# Reading an antibody interface, one step at a time

The target is a DUF4919 domain-containing protein from Flavobacteriales.

Target sequence: MSENDKKLIPYFQSKDLKKSDYAEIIKISNASLKEFPLNLRVMNFLGYIYHLDGNEAMANKVSHNFYGLFSAIFSSGDGRDCKTGFHVISVSHEYVVMNMLELEIASQGLSGDCDYLSLPKDKYKLPGVYFNITKLKEKGFDF

Starting antibody Fv, with heavy (HC) and light (LC) chains each numbered sequentially: VH: EVQLVESGGGLMRPGGSLKLSCAASGFTFDDILMSWVRQTPEKRLEWVAYINLILNLEYYADTEKGRFTISRDNAKNTLYLQLSSLKIEDTAMYYCVRVINRYRKTVYWGQGTSVTVSS VL: DIKMTQSPSSMYASLGERVTFTCKASQDIDNLLSWFQQRPGKSPKTLIYRASLLEDGVPSRFSGSGSGQDYSLTISSLEYEDMGVYFCLQLLSLPYTFGGGTKLELK

Co-folded model of the target and the binder:
């Protein structure tokens, strides 16, 4: 986790974001995205902050990138089996995807070479969602 | 910019069946859930059914479980609600609803179609 | 299921008055609350999302506030077109649930 990502944690968890925070959040978020351009969680948050700040042009620009990555994840599989799991590059992508799908997570674990996020019993017709993590570390990147 | 147009409502006797349709346009990835919501004559609003557009997962309110079926036809961009074993208390205006999941986390409403169940 | 309780159930008010409706959730809903208006004979229209954010095209006389379990909708100066029923809706977890509504009538 980068230093910029650590600085964002209090803002991610805040229930009382103020307009005076927006400039600082935007600064940190842009710095974080320079380090990890595919950080889905930061893209989503930055887009939201631009929207709150009334900067719809920048909100739409960040949303375009977020939407493109999100769509690519959904195109990579169906999440129903380890072989057809959604392809992501970090565990944070898994949580963003589950949140966007309106799915509660009961537990997280491994199933073979895949991450498996279980759903609550009897709430959904699906017992869980499979993810495959692309290991960028093996190619010299450290996210 | 997005239009939801419901149809298929009418007057039915108890025990009857009816299929409601919702023609939808302009889906985005913000449209993860679509749903049917009904409004009773007393103006109370109730969720009836949901469908997750990405995973094709269906979810039903406990009170309607087993009698109603939500489905969609992607080729026609149409959402359906099959109502079976109708009861007088199913009398309501039925709305097709889009659930927006991103920044807004809110809903957008269709025009509604009326279902009346009486003897 | 998360229960949403609105009050009052109905209210009479005069043009230009400041009016406030309340909505209480049975648990913390993390500001995932929408307010919407239904004019007579019309379908519902969203006014406020995420407890306090104004939907596009909604007049600035509408405002939302609150957090946790307790939320309010305020009309700063009532206009004739504001007559109708106002509903709250929680969007934290399925099934999403509505308040019982507040009917606003002209005095």
């Amino acid at each position: 986790m980068s230093e910029n990502d650590k600085k964002l944690i209090p803002y991610f968890q805040s229930k009382d974001l103020k307009k005076s925070d927006y400039a600082e959040i935007i600064k940190i978020s842009n710095a974080s995205l320079k380090e990890f351009p595919l950080n889905l969680r930061v893209m989503n948050f930055l887009g939201y902050i631009y929207h709150l700040d009334g900067n719809e042009a920048m909100a739409n620009k960040v949303s375009h990138n977020f939407y493109g990555l999100f769509s690519a994840i959904f195109s990579s599989g169906d999440g129903r089996d380890c072989k057809t799991g959604f392809h992501v590059i970090s565990v944070s992508h898994e949580y963003v995807v589950m949140n966007m799908l309106e799915l509660e997570i009961a537990s997280q674990g491994l199933s073979g070479d895949c991450d498996y996020l279980s759903l609550p019993k009897d709430k959904y017709k699906l017992p869980g969602v499979y993810f495959n993590i692309t290991k960028l570390k093996e190619k010299g990147f450290d996210f | 910019e997005v239009q939801l147009v419901e149809s298929g409502g009418g007057l039915m006797r108890p025990g009857g069946s009816l299929k409601l349709s919702c023609a939808a346009s302009g889906f985005t990835f913000d449209d993860i859930l679509m749903s049917w919501v009904r409004q009773t004559p007393e103006k109370r609003l109730e969720w009836v059914a949901y469908i997750n557009l990405i995973l094709n997962l269906e979810y039903y309110a406990d009170t309607e479980k087993g009698r109603f079926t939500i489905s969609r036809d992607n080729a026609k961009n149409t959402l359906y609600l099959q109502l079976s074993s109708l009861k007088i208390e199913d009398t309501a205006m039925y709305y097709c609803v889009r659930v927006i999941n991103r920044y807004r986390k809110t809903v957008y409403w269709g025009q509604g179609t009326s279902v009346t169940v009486s003897s | 299921d998360i229960k949403m309780t609105q009050s009052p159930s109905s209210m009479y008010a005069s043009l230009g008055e400041r009016v406030t409706f309340t909505c209480k959730a049975s648990q913390d809903i993390d500001n995932l609350l929408s307010w919407f208006q239904q004019r007579p004979g019309k379908s519902p229209k969203t006014l406020i999302y995420r407890a306090s954010l104004l939907e596009d095209g909604v007049p600035s006389r509408f405002s939302g506030s609150g957090s946790g379990q307790d939320y309010s909708l305020t009309i700063s100066s009532l206009e004739y077109e504001d007559m109708g029923v106002y509903f709250c809706l929680q969007l934290l977890s399925l099934p999403y649930t509505f308040g019982g509504g507040t009917k606003l009538e002209l005095k």

All structures and binding effects here are computed, not measured.

## Step 1

If I change HC asparagine 52 to glutamate and HC leucine 55 to tyrosine, does predicted binding go down?

Yes, it drops sharply, and no reliable complex emerges. In the starting design, which remains the baseline, HC Asn52 hydrogen-bonds to the target's Leu101 backbone, while HC Leu55 nestles against target Phe86, Leu101 and Leu103. Added charge and bulk may not fit this hydrophobic patch.

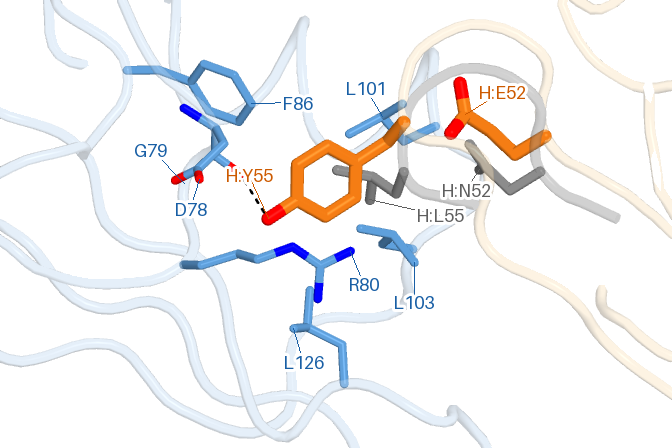
HC leucine 55 to tyrosine and asparagine 52 to glutamate near target Phe86 and Leu101, with old side chains gray, new ones orange and target residues blue. Here and below, any dashes link polar atoms that lie close in one sampled model; the text follows the consensus of the predictions, so the two can differ.

## Step 2

Would a variant with HC tyrosine 59 to phenylalanine, LC arginine 50 to serine and LC leucine 53 to threonine be preferred?

No, predicted binding is about equal, so the baseline stays. LC Ser50 gives up contact with target Tyr48, but LC Thr53 trades contact with target Leu52 for a hydrogen bond to Tyr48, perhaps compensating. HC position 59 only grazes target Lys123 either way.

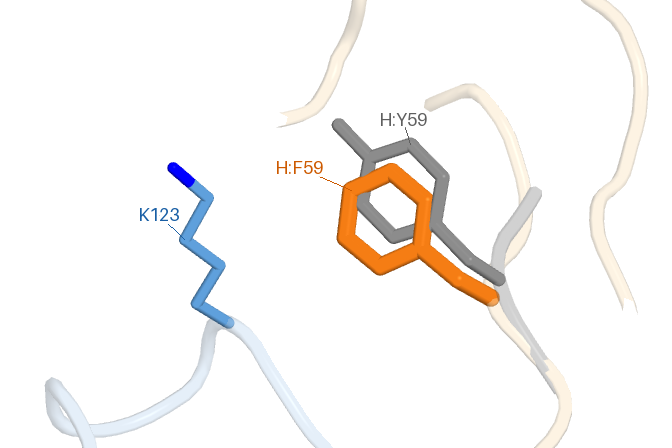
HC tyrosine 59 to phenylalanine beside target Lys123.

## Step 3

What is expected from HC isoleucine 54 to methionine, asparagine 101 to leucine and lysine 105 to methionine?

Binding is likely much impaired, with no dependable pose. The retained baseline has HC Ile54 against target Phe74 and Leu101, HC Asn101 hydrogen-bonded to the target's Met100 backbone, and HC Lys105 paired with target Glu102. Nonpolar side chains cannot reproduce those polar links.

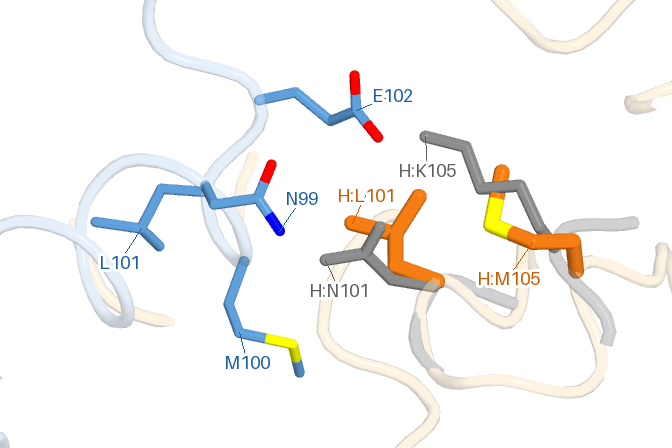
HC asparagine 101 to leucine and lysine 105 to methionine near target Met100 and Glu102.

## Step 4

What's the verdict on HC tyrosine 103 to isoleucine with LC aspartate 30 to serine?

Favourable: predicted binding improves, making this the baseline. HC Ile103 still touches target Tyr48 and His51 but loses tyrosine's hydrogen bond to target Ser63, and LC Ser30 forfeits a salt bridge to target Lys15. HC Leu57 gains contact with target Tyr124, yet the contacts don't readily explain the improvement.

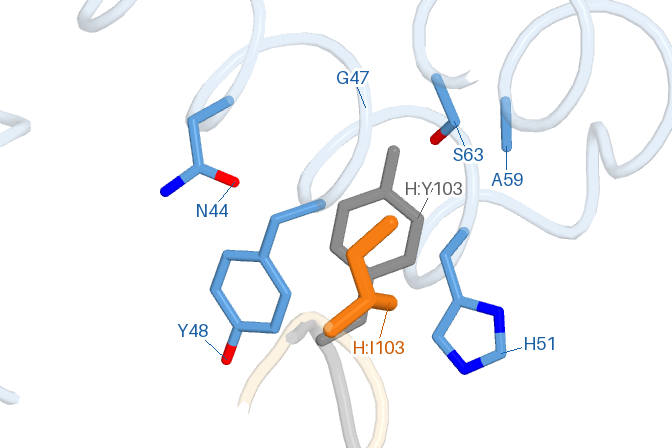
HC tyrosine 103 to isoleucine near target Tyr48, His51 and Ser63.

## Step 5

Are HC leucine 33 to asparagine, HC lysine 105 to asparagine and LC aspartate 28 to tyrosine together enhancing, neutral or detrimental?

Strongly detrimental in the prediction, which finds no convincing pose, so the baseline stands. HC Leu33 only brushes target Glu102, but the other changes remove salt bridges, HC Lys105 to target Glu102 and LC Asp28 to target Lys15. Losing both may be too costly.

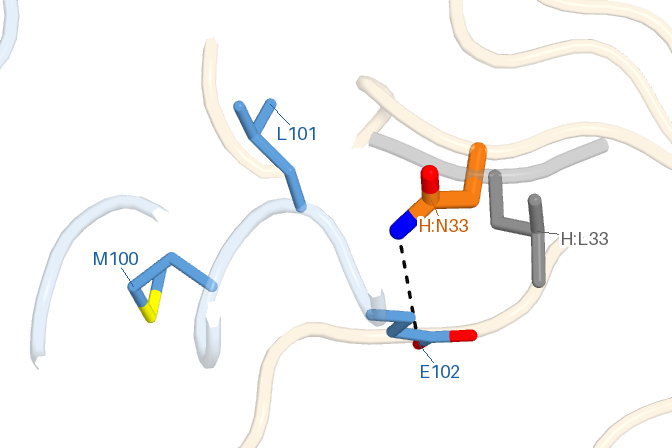
HC leucine 33 to asparagine near target Leu101 and Glu102.

## Step 6

If I change HC leucine 33 to serine and LC tyrosine 96 to methionine, does predicted binding go down?

Yes, it drops, and the baseline stays. LC Met96 loses tyrosine's hydrogen bond to target Glu102. HC Ser33 and HC Tyr50 both form new ones to that glutamate, apparently without making up for the changes.

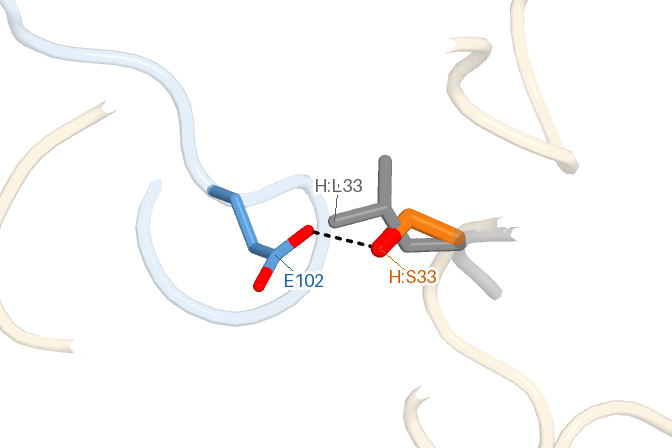
HC leucine 33 to serine beside target Glu102.

## Step 7

Would HC tyrosine 59 to leucine with LC arginine 50 to lysine be preferred?

No, the baseline is predicted to bind far better and is kept. HC Leu59 shifts from target Lys123 to Tyr124, and LC Lys50 scarcely reaches target Tyr48. Hydrogen bonds from HC Asp30 to target Tyr67 and LC Tyr49 to target His51 also vanish, suggesting a wider disturbance.

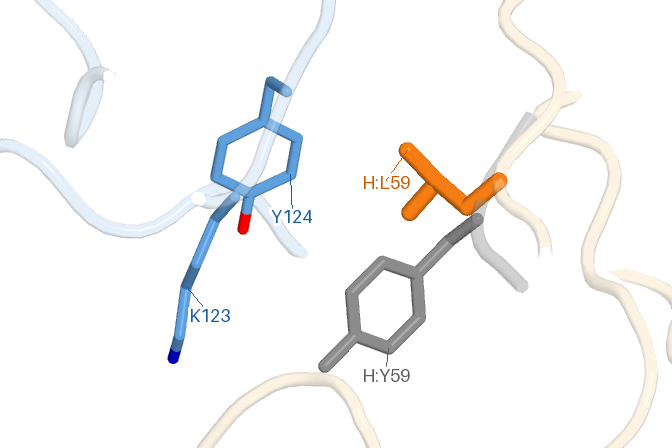
HC tyrosine 59 to leucine near target Lys123 and Tyr124.

## Step 8

What is expected from HC aspartate 30 to serine, HC leucine 57 to proline and LC tyrosine 49 to tryptophan?

Binding is likely far weaker, with no trustworthy pose, so the baseline holds. The changes replace the hydrogen-bond partners of target Tyr67 and His51. Proline may also distort the second HC binding loop, where leucine rests on target Tyr124, Lys125 and Leu126.

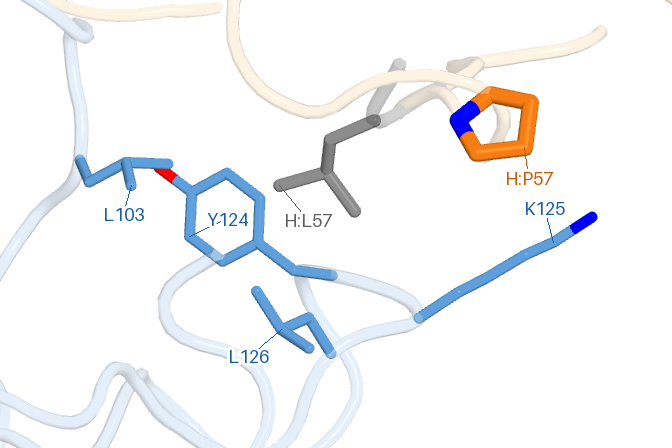
HC leucine 57 to proline, overlaid on the earlier design's pose, near target Tyr124, Lys125 and Leu126.

## Step 9

What's the verdict on HC isoleucine 32 to glycine, HC leucine 57 to isoleucine and LC tyrosine 49 to leucine?

Very unfavourable, with much weaker predicted binding; the baseline stays. HC Gly32 has no side chain to cover target Phe70, Met100 and Leu101, and LC Leu49 cannot hydrogen-bond to target His51. HC Ile57 keeps similar packing, so the other changes are likelier causes.

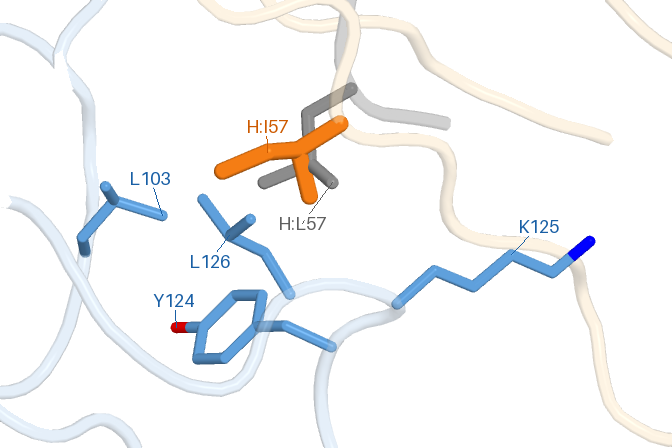
HC leucine 57 to isoleucine near target Leu103, Tyr124 and Leu126.

## Step 10

Is phenylalanine in place of HC leucine 33, LC aspartate 28 and LC tyrosine 49 enhancing, neutral or detrimental?

Heavily detrimental as modelled, leaving the baseline in place. HC Phe33 gains packing against target Leu101 and Glu102. However, LC Phe28 merely touches target Lys15 instead of pairing with its charge, and LC Phe49 lacks the hydroxyl that bonds to target His51. Extra packing seems a poor substitute.

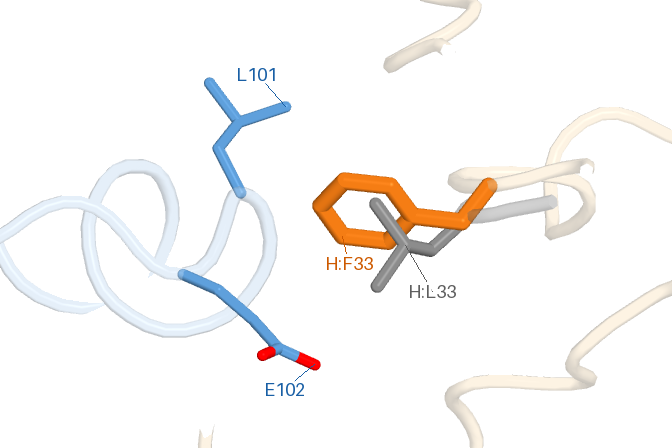
HC leucine 33 to phenylalanine near target Leu101 and Glu102.

## Step 11

If I change HC aspartate 30 to glutamate, asparagine 101 to lysine and arginine 102 to glycine, does predicted binding go down?

No, it goes up, giving a new baseline. HC Lys101 forms a salt bridge with target Glu102 and hydrogen-bonds to the target's Asn99 backbone. HC Gly102 sheds most of arginine's packing, perhaps letting HC Ile103 settle against target Asn44 and Ser63. HC Glu30 touches target Tyr67 without aspartate's hydrogen bond.

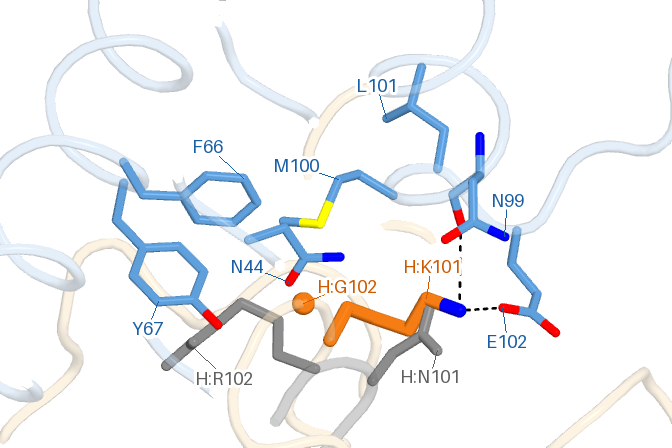
HC arginine 102 to glycine and asparagine 101 to lysine near target Tyr67, Asn99 and Glu102.

## Step 12

Would HC leucine 57 to arginine with HC isoleucine 103 to threonine be preferred?

No, predicted binding is far worse, with no credible pose, so the baseline remains. Arginine would bring positive charge near target Lys125, while threonine offers less hydrophobic surface where isoleucine meets target Asn44, Gly47, Ser63 and Phe66. Either could be responsible.

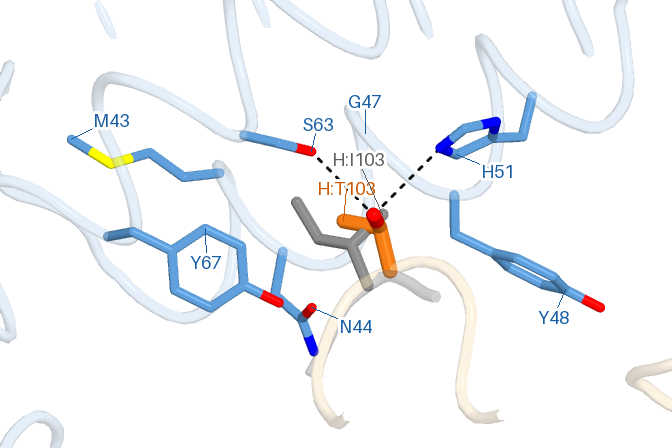
HC isoleucine 103 to threonine near target Asn44, Gly47 and Ser63.

## Step 13

What is expected from HC phenylalanine 29 to tyrosine, glycine 102 to phenylalanine and isoleucine 103 to leucine?

Binding is likely impaired, and the baseline is kept. HC Phe102 takes over target Asn44, Ser63 and Phe66, leaving HC Leu103 only target Gly47, so the ring may displace its neighbour. HC Tyr29 keeps target Tyr67 but loses Ser71.

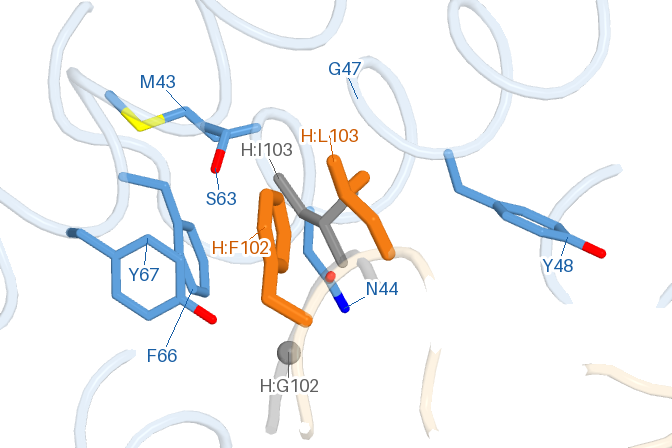
HC isoleucine 103 to leucine and glycine 102 to phenylalanine near target Asn44, Ser63 and Phe66.

## Step 14

What's the verdict on HC isoleucine 32 to methionine, HC lysine 105 to tyrosine and LC leucine 94 to arginine?

Favourable: predicted binding improves, and this becomes the baseline. Flexible HC Met32 adds target Phe70 to its contacts with Phe74, Met100 and Leu101. LC Arg94 supplements simple packing on target Glu102 with a salt bridge and a bond to its backbone. HC Tyr105 makes no lasting contact, but the lysine was by now hardly engaged.

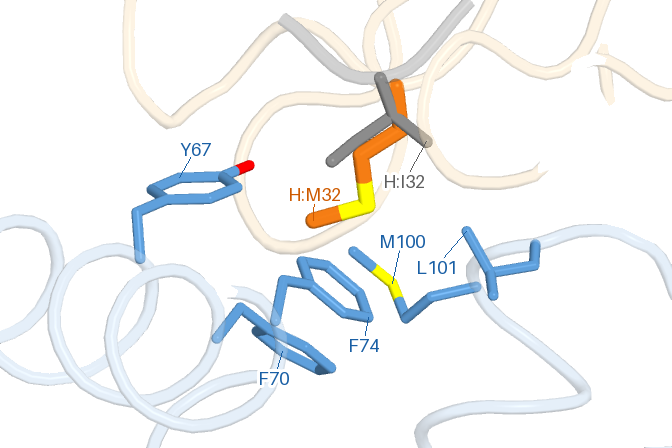
HC isoleucine 32 to methionine near target Phe70, Phe74, Met100 and Leu101.

## Step 15

Are HC phenylalanine 29 to arginine and HC arginine 104 to lysine together enhancing, neutral or detrimental?

Enhancing, by prediction, so both join the baseline. Their own contacts don't show why: HC Arg29 still lies against target Tyr67, Gly68 and Ser71, and HC Lys104 against target His51. Elsewhere, LC Arg94 gains a salt bridge to target Glu104, while HC Lys101 loses its bridge to target Glu102.

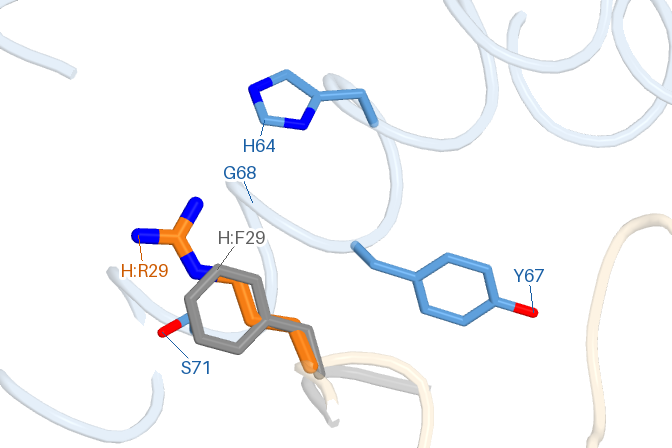
HC phenylalanine 29 to arginine near target Tyr67, Gly68 and Ser71.

## Step 16

If I change HC isoleucine 54 to tryptophan, isoleucine 100 to tryptophan and isoleucine 103 to glutamine, does predicted binding go down?

Yes, steeply, so the baseline stays. HC Trp54 leaves target Phe86 for Phe70 and Ser71, possibly crowding HC Met32, which loses target Tyr67, Phe74 and Leu101. HC Gln103 hydrogen-bonds to target Ser63 but abandons Asn44 and Phe66. HC Trp100 finds no stable partner.

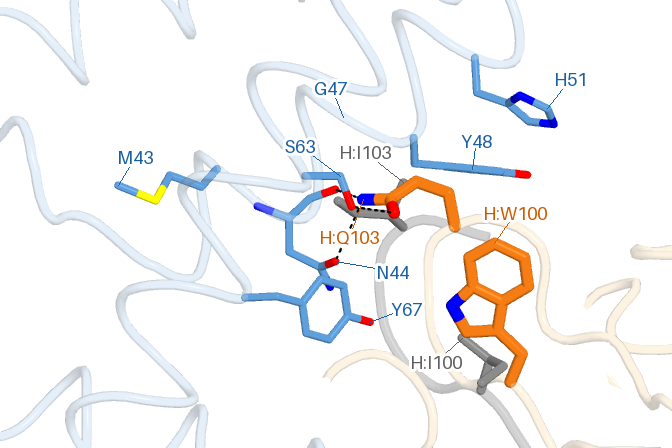
HC isoleucine 103 to glutamine and isoleucine 100 to tryptophan near target Asn44, Ser63 and Tyr67.

## Step 17

Would HC isoleucine 100 to valine, HC lysine 101 to asparagine and LC arginine 94 to glutamine be preferred?

No, the baseline is predicted to bind better and stays. Neutral LC Gln94 loses the salt bridges to target Glu102 and Glu104, plausibly the main cost. HC Asn101 trades bonds with target Tyr67 and Asn99 for others with Met100 and Glu102. HC position 100 remains marginal.

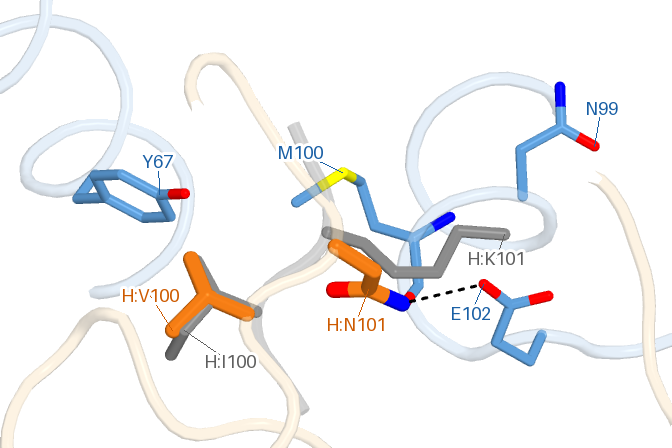
HC lysine 101 to asparagine and isoleucine 100 to valine near target Tyr67, Asn99 and Glu102.

## What the target wants

The best design combines steps 4, 11, 14 and 15 and is predicted to bind far better than the start: VH: EVQLVESGGGLMRPGGSLKLSCAASGFTREDMLMSWVRQTPEKRLEWVAYINLILNLEYYADTEKGRFTISRDNAKNTLYLQLSSLKIEDTAMYYCVRVIKGIKYTVYWGQGTSVTVSS VL: DIKMTQSPSSMYASLGERVTFTCKASQDISNLLSWFQQRPGKSPKTLIYRASLLEDGVPSRFSGSGSGQDYSLTISSLEYEDMGVYFCLQLLSRPYTFGGGTKLELK

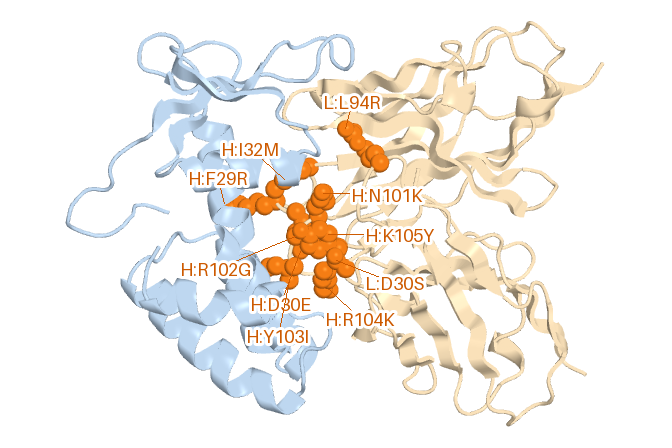
The final complex, with the target pale blue, the binder pale orange and changed side chains as orange spheres.

The predictions favour hydrophobic side chains, HC Met32, Leu33, Ile54, Leu55 and Leu57, over the target surface that includes Phe70, Phe74, Phe86, Leu101 and Leu126. Around target Glu102 and Glu104 they favour positive charges and hydrogen-bond donors: LC Arg94, HC Lys101 and LC Tyr96. Against the target's helices, they favour tiny HC Gly102 beside branched HC Ile103, with HC Arg29 along target Tyr67.

They also favour keeping the links from LC Tyr49 to target His51, LC Asp28 to target Lys15 and HC Asn52 to the target's Leu101 backbone. Variants that replace these residues, or put aromatic rings at HC 33, 54, 55 or 102, all fare worse. Because changes always come in groups, each single-position preference remains an inference.